# Refining a minibinder against a Faecalicoccus ANTAR domain

The target is an ANTAR domain protein from Faecalicoccus. Its site combines loops with parts of nearby helices and strands, and the 63-residue binder meets it with two helices and their connecting loop. All structures and outcomes here come from computation, not from experiment.

Target sequence: MSNILVVTSVESTRKVIQEILPRTIYPWIQFVSSAMDAKKQLRQRRYDLCILQPPLKDEFGVRTAREIEVAFSIGVLLLVKNDIYDQICFQVKEQGIFVMALPASRQMLLQTIANGMAAQIKIQALTRQLQKEKKRLQDEKIIYRAKLILIENYHWDEKKTHYYIEKLAMDTSQKKVDIARSIIEGDLRSS

Starting binder: SRRRGSDEDEEDDRLDLINYLLALRYVGTEGDGEDDIEQKALARRYIANYPEKMRRKAAEAAQ

Backbone model:
Amino acid sequence: MSNILVVTSVESTRKVIQEILPRTIYPWIQFVSSAMDAKKQLRQRRYDLCILQPPLKDEFGVRTAREIEVAFSIGVLLLVKNDIYDQICFQVKEQGIFVMALPASRQMLLQTIANGMAAQIKIQALTRQLQKEKKRLQDEKIIYRAKLILIENYHWDEKKTHYYIEKLAMDTSQKKVDIARSIIEGDLRSS
Amino acid sequence: SRRRGSDEDEEDDRLDLINYLLALRYVGTEGDGEDDIEQKALARRYIANYPEKMRRKAAEAAQ
């Protein structure tokens, strides 16, 4: 699902975006003109891309773009006049915020939005994969700490400690990491 | 006087200053269409309100 939030005070921008974006690909396109209303929308519905055109009704807009990118982990595209393009790019380069200079053709705007959406979909997939891998590594560290405790306390080799944890997890219908946490907590109490 | 938080408050003040300087530059850009006039009016409003915003922040920090 590809939902877009558009934050602009410019009617011609609203019209162009409505005309160029196919509703078969982008079934939900919401327009607001202020940072306050943009944040309200983001709390009410999931969006994949937020397009902002400074100046906004209640603030210029660069602060809002940063806040949205951090708080909601969605794609952000700034539409800016060419005269300030380099300055804005410099200010947001480390934030992963996309910037497009205006004026731009309809084709350029359509392609930039499509590319920003595709990049966000890929970033979301990689972020989930990264979180999954981080959890796996955290679990492995906990299990390893428990194995070291068992080796030290019972003078077992690594192979035996491995099978002990695996069998206890199986016999109690628990995850190995939960068994490992119990071993670590038991050791801390006896220390 | 009171102290604001360290790194987050400094970044917040920096972003407010950057927005102010960008608004000043925006007003000076080329453009004579109706949309340009409206957007420059918004930028001018932000410029006009910036000193009061900073005075309010300073007063809050002093409480």

On the target, P55, F60, V62 and I88 offer nonpolar surface, bordered by basic R63, R66 and K81 and acidic D58, E59 and D83. Every swap is made in the binder, and each design is built on and compared with the best design so far.

## 1. R44M

Binder R44, in helix 2, has no steady contact with the target. Swapping it for methionine is expected to reduce affinity, and no reliable binding pose emerges. The interface contacts do not explain this result.

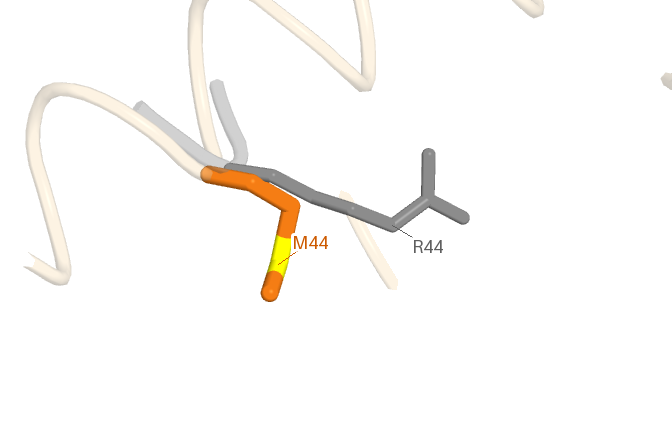
R44M, with no target residue near enough to draw; close-ups show the old side chain in gray, the new in orange and target residues in blue. In every panel, a dashed line is a polar contact in that particular model; only those that persist from model to model count as bonds in the text.

## 2. Q39K

Binder Q39, in helix 2, rests against target V10 and P55 and hydrogen-bonds to the backbone of P54. Lysine is predicted to destabilize the complex, leaving the binder's placement uncertain. A longer, charged side chain may fit poorly here.

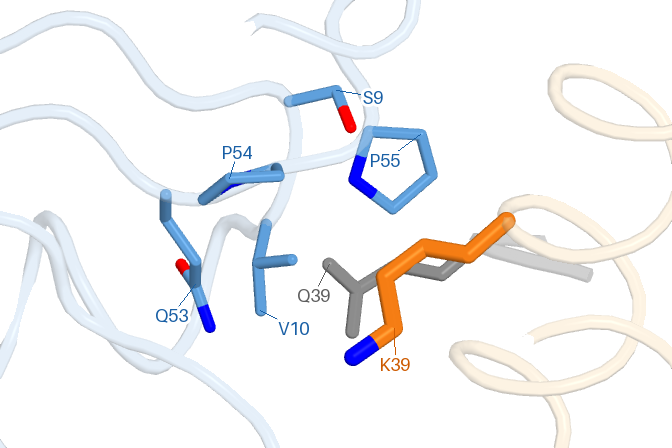
Q39K beside target V10, P54 and P55.

## 3. D12E + Q39V

Binder D12, in helix 1, forms a salt bridge with target R63, while Q39 touches target V10, P54 and P55. Together the swaps are expected to reduce affinity sharply, with no convincing pose. Valine cannot make glutamine's side-chain hydrogen bond, though D12E could also contribute.

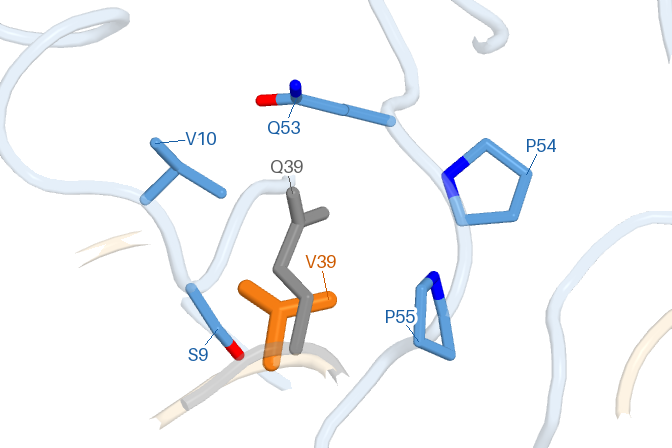
Q39V beside target V10, P54 and P55.

## 4. Q39E

This swap keeps the shape of binder Q39 but replaces the amide that meets the target's P54 backbone. It is predicted to destabilize the complex, and the pose is unresolved. Glutamate cannot donate a hydrogen bond to a backbone carbonyl. Taken with lysine and valine, this suggests a need for a neutral donor of glutamine's length.

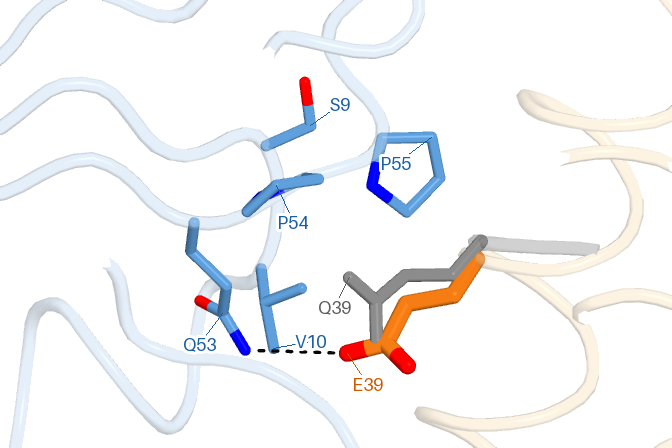
Q39E beside target V10, P54 and P55.

## 5. E11D

Binder E11, in helix 1, pairs with target R66 in a salt bridge. Shortening it is expected to leave affinity about the same. D11 makes no lasting target contact, so the bridge seems dispensable. The starting design remains the best design so far.

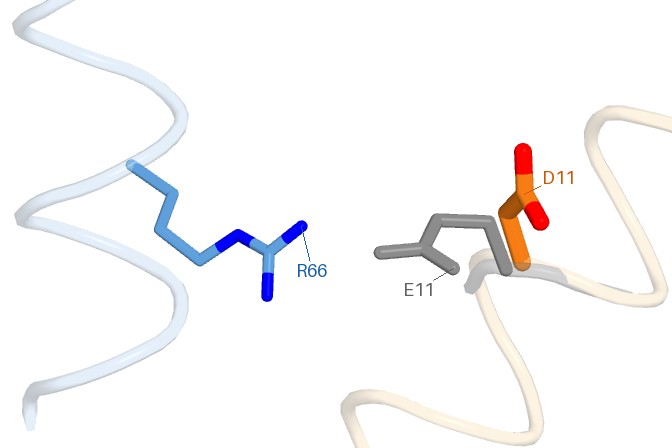
E11D near target R66.

## 6. E30D

Binder E30, in the loop, makes a backbone hydrogen bond with target K81. Predicted stability hardly moves with aspartate, and the swap is not kept. The bond persists, as suits a main-chain contact, and binder R25 now leans on target Q87.

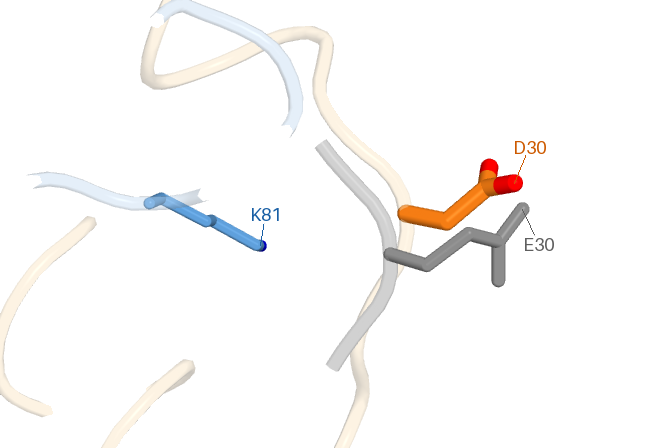
E30D near target K81.

## 7. Y26F

Binder Y26, in helix 1, lies against target P55, F60 and K81. Removing its hydroxyl is expected to enhance affinity, making this the best design so far.

F26 keeps the same partners, and binder E30 adds a backbone hydrogen bond with target D83. The ring probably does the useful work, whereas a hydroxyl may be costly to strip of water in these largely nonpolar surroundings.

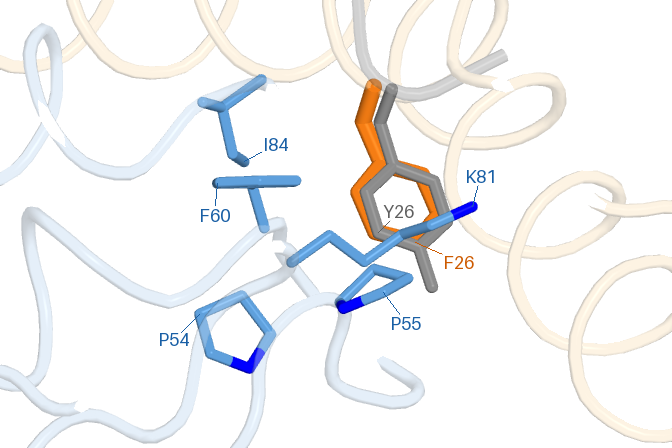
Y26F among target P55, F60 and K81.

## 8. D12N + L22K

In helix 1, binder D12 makes a salt bridge and a backbone hydrogen bond with target R63, close to the like-charged E67. Binder L22 nestles against target F60, V62 and I88.

The pair is predicted to destabilize the complex severely, and no dependable pose is found. Losing the salt bridge and placing a charge in a hydrophobic patch are both plausible causes that this design cannot separate.

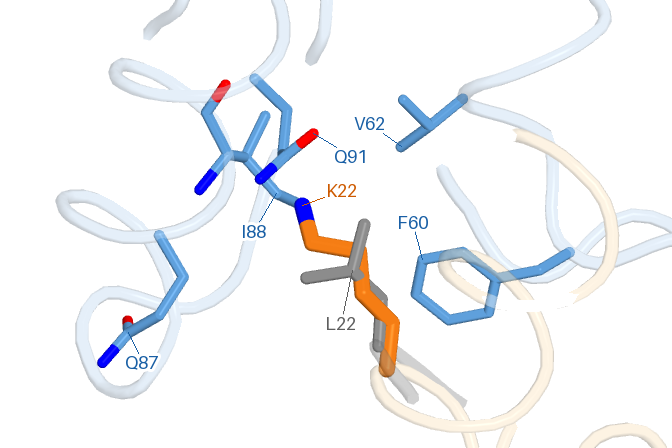
L22K laid onto the earlier design's pose, with target F60, V62 and I88.

## 9. D35E + Y46L

In helix 2, binder D35 touches target V10 and hydrogen-bonds to S12, while binder Y46 lies against target E59. These swaps are predicted to stabilize the complex, and both join Y26F in the best design so far.

E35 keeps its contacts and also reaches the target's S12 backbone, and L46 touches target D58 as well as E59. Elsewhere, binder R25 bonds to the target's D83 backbone and binder L42 meets target L56, while binder N19 loses its bond to the target's V62 backbone. Longer reach at 35 or a better fit at 46 could be responsible; neither swap is tested alone.

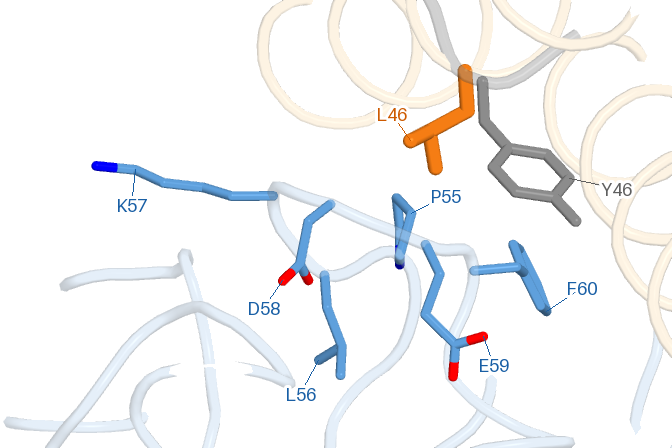
Y46L beside target D58, E59 and F60.

## 10. L42Y

Binder L42, in helix 2, sits against target P55, L56 and K57. Tyrosine is expected to make little difference to affinity, so leucine stays. Y42 trades target L56 for S9, and binder L46 picks up target F60. There appears to be room for a ring but no net benefit.

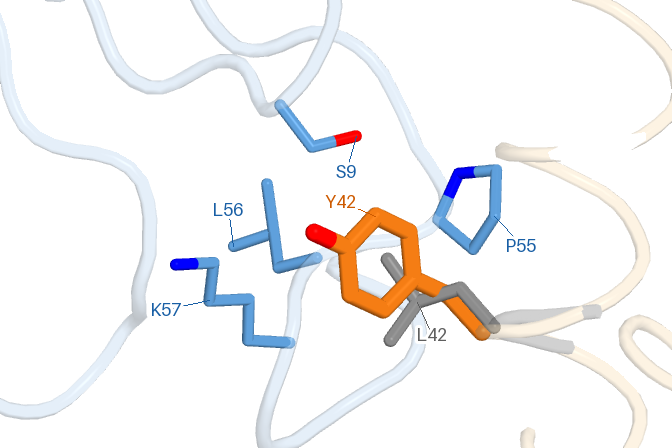
L42Y with target S9, P55, L56 and K57.

## 11. T29N

Binder T29, in the loop, hydrogen-bonds to target K81 and presses against both K81 and D83. A large drop in affinity is expected with asparagine.

N29 bonds to and touches target D83 but lets go of K81. Binder E30 loses its backbone bond with target D83, and binder L42 loses target L56. Threonine's compact, branched shape and hydroxyl probably hold the loop in register.

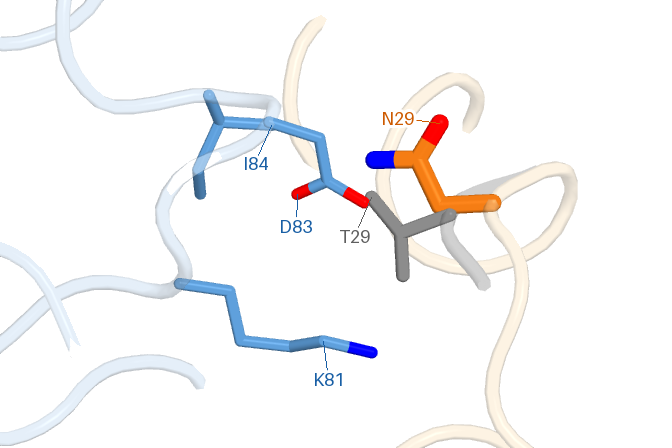
T29N beside target K81 and D83.

## 12. F26E + R45I

Binder F26 fits against target P55, F60 and K81, while binder R45, in helix 2, only grazes target K57. The combination is predicted to destabilize the complex greatly, with no trustworthy pose. Replacing a well-packed ring with a charge is the likelier cause, although R45I cannot be excluded.

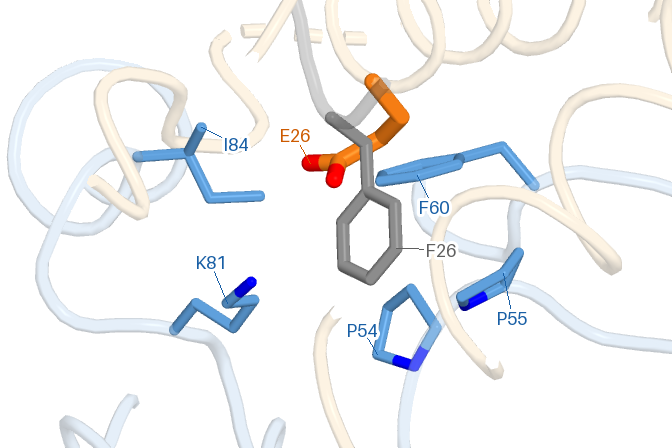
F26E laid onto the earlier design's pose, with target P55, F60 and K81.

## 13. K57R

Binder K57, in helix 2, lies near target R63, another positive residue. With arginine, the complex is predicted to be about as stable, and the swap is dropped. The like charges remain neighbors, so any repulsion presumably remains too.

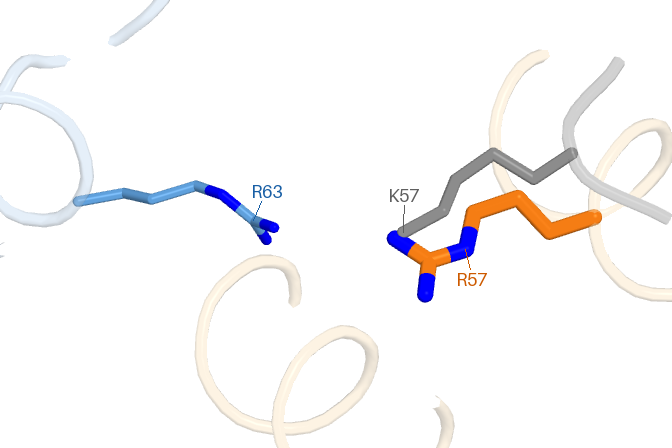
Binder K57R near target R63.

## 14. E30I

Binder E30 now makes backbone hydrogen bonds with target K81 and D83. Isoleucine is expected to leave affinity essentially unchanged and is not adopted. Both bonds survive. As with aspartate, the main chain seems to matter more than the side chain.

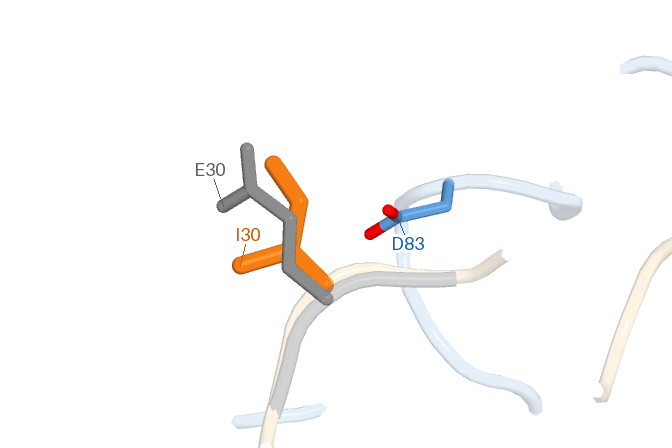
E30I near target D83.

## 15. E35K

Binder E35 touches target V10 and hydrogen-bonds to both the side chain and backbone of S12. Reversing its charge is expected to reduce affinity. K35 still bonds to target S12 but loses the backbone bond and the V10 contact. A carboxylate can accept a bond from a backbone NH and lysine cannot, which may explain the difference.

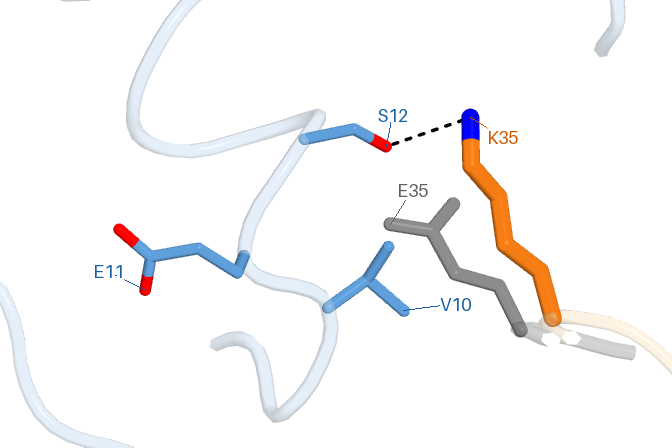
E35K beside target V10, E11 and S12.

## 16. N19E

Binder N19, in helix 1, hydrogen-bonds to target E59 and touches F60. Glutamate is predicted to stabilize the complex, giving a new best design so far.

E19 hydrogen-bonds to the target backbone at F60, G61, V62 and R63, and lies against F60 and R63. This stretch runs from a loop into a helix, where exposed backbone NH groups can cradle a carboxylate. That fit apparently outweighs the like charge of nearby target E59.

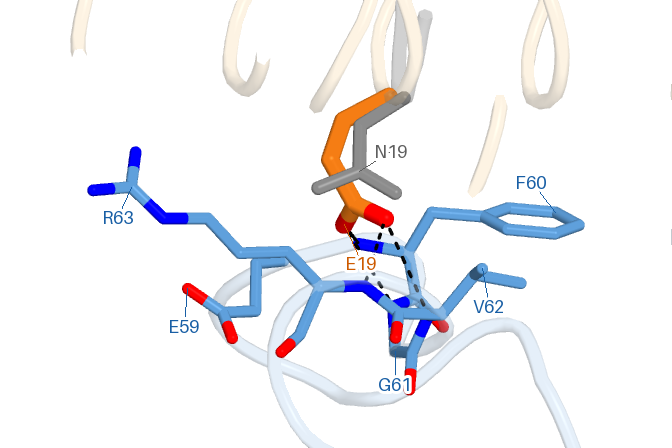
N19E with target E59, F60, G61, V62 and R63.

## 17. E19Y

Binder E19 is bonded to the target backbone from F60 to R63. Tyrosine is expected to reduce affinity substantially.

Y19 touches target V62 and R63 and hydrogen-bonds to R66, but the backbone bonds disappear. Binder L15 also loses target R63, and binder L22 loses target V62. The bulky ring probably both fails to replace the carboxylate and disturbs its neighbors' packing.

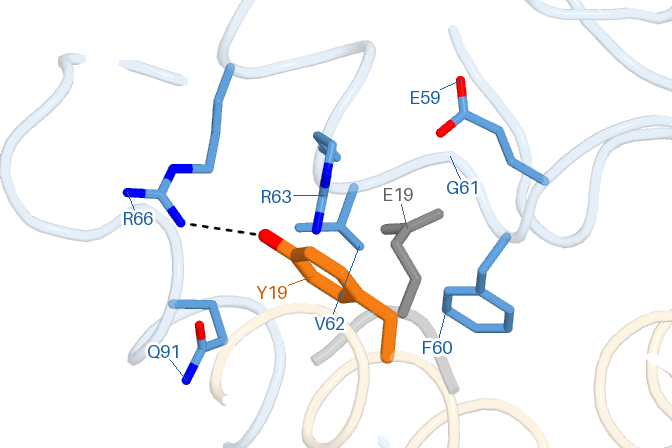
E19Y with target F60, G61, V62, R63 and R66.

## 18. G31E

Binder G31, in the loop, has no persistent target contact. Glutamate is predicted to have little effect on stability, so glycine stays. E31 finds no steady partner either, and binder E30 loses its backbone bond with target D83 at no evident cost.

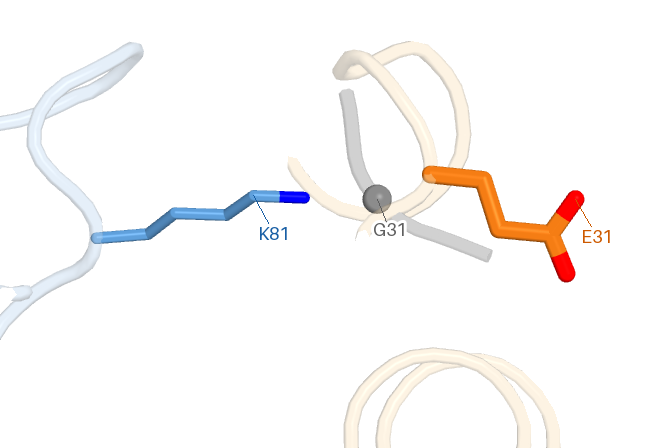
G31E near target K81.

## What this target wants from a binder

The best design overall carries N19E + Y26F + D35E + Y46L. Its interface is modelled with confidence, and it is expected to enhance affinity greatly over the start.

Final binder: SRRRGSDEDEEDDRLDLIEYLLALRFVGTEGDGEEDIEQKALARRLIANYPEKMRRKAAEAAQ

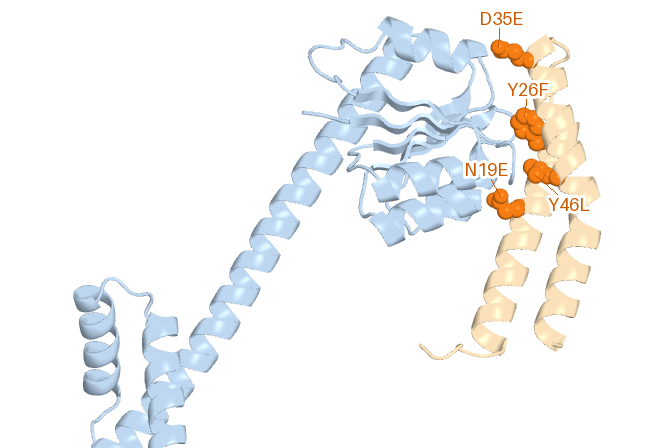
The final complex, with the target in pale blue, the binder in pale orange and side chains that differ from the start as orange spheres.

In helix 1, the predictions favor glutamate at binder position 19, facing the target backbone from F60 to R63, and phenylalanine at 26, against target P55, F60 and K81. The best design also keeps L22 on the target's hydrophobic patch and D12 and D16 paired with target R63, though none of these is tested alone.

In the loop and helix 2, they favor threonine at 29 for target K81, glutamine at 39 for the target's P54 backbone, and an acid at 35 for target S12. Glutamate at 35 and leucine at 46 are supported as a pair. Binder positions 11, 30, 31, 42 and 57 tolerate the swaps tried, without predicted gain.

The predictions argue against tyrosine at 19, asparagine at 29, lysine at 35, either charge at 39 and, for unexplained reasons, methionine at 44. Charges at 22 and 26 also look unfavorable, although that evidence comes from paired swaps. Overall, the models favor nonpolar side chains on the hydrophobic patch, surrounded by polar groups with the reach and chemistry to meet the target's backbone.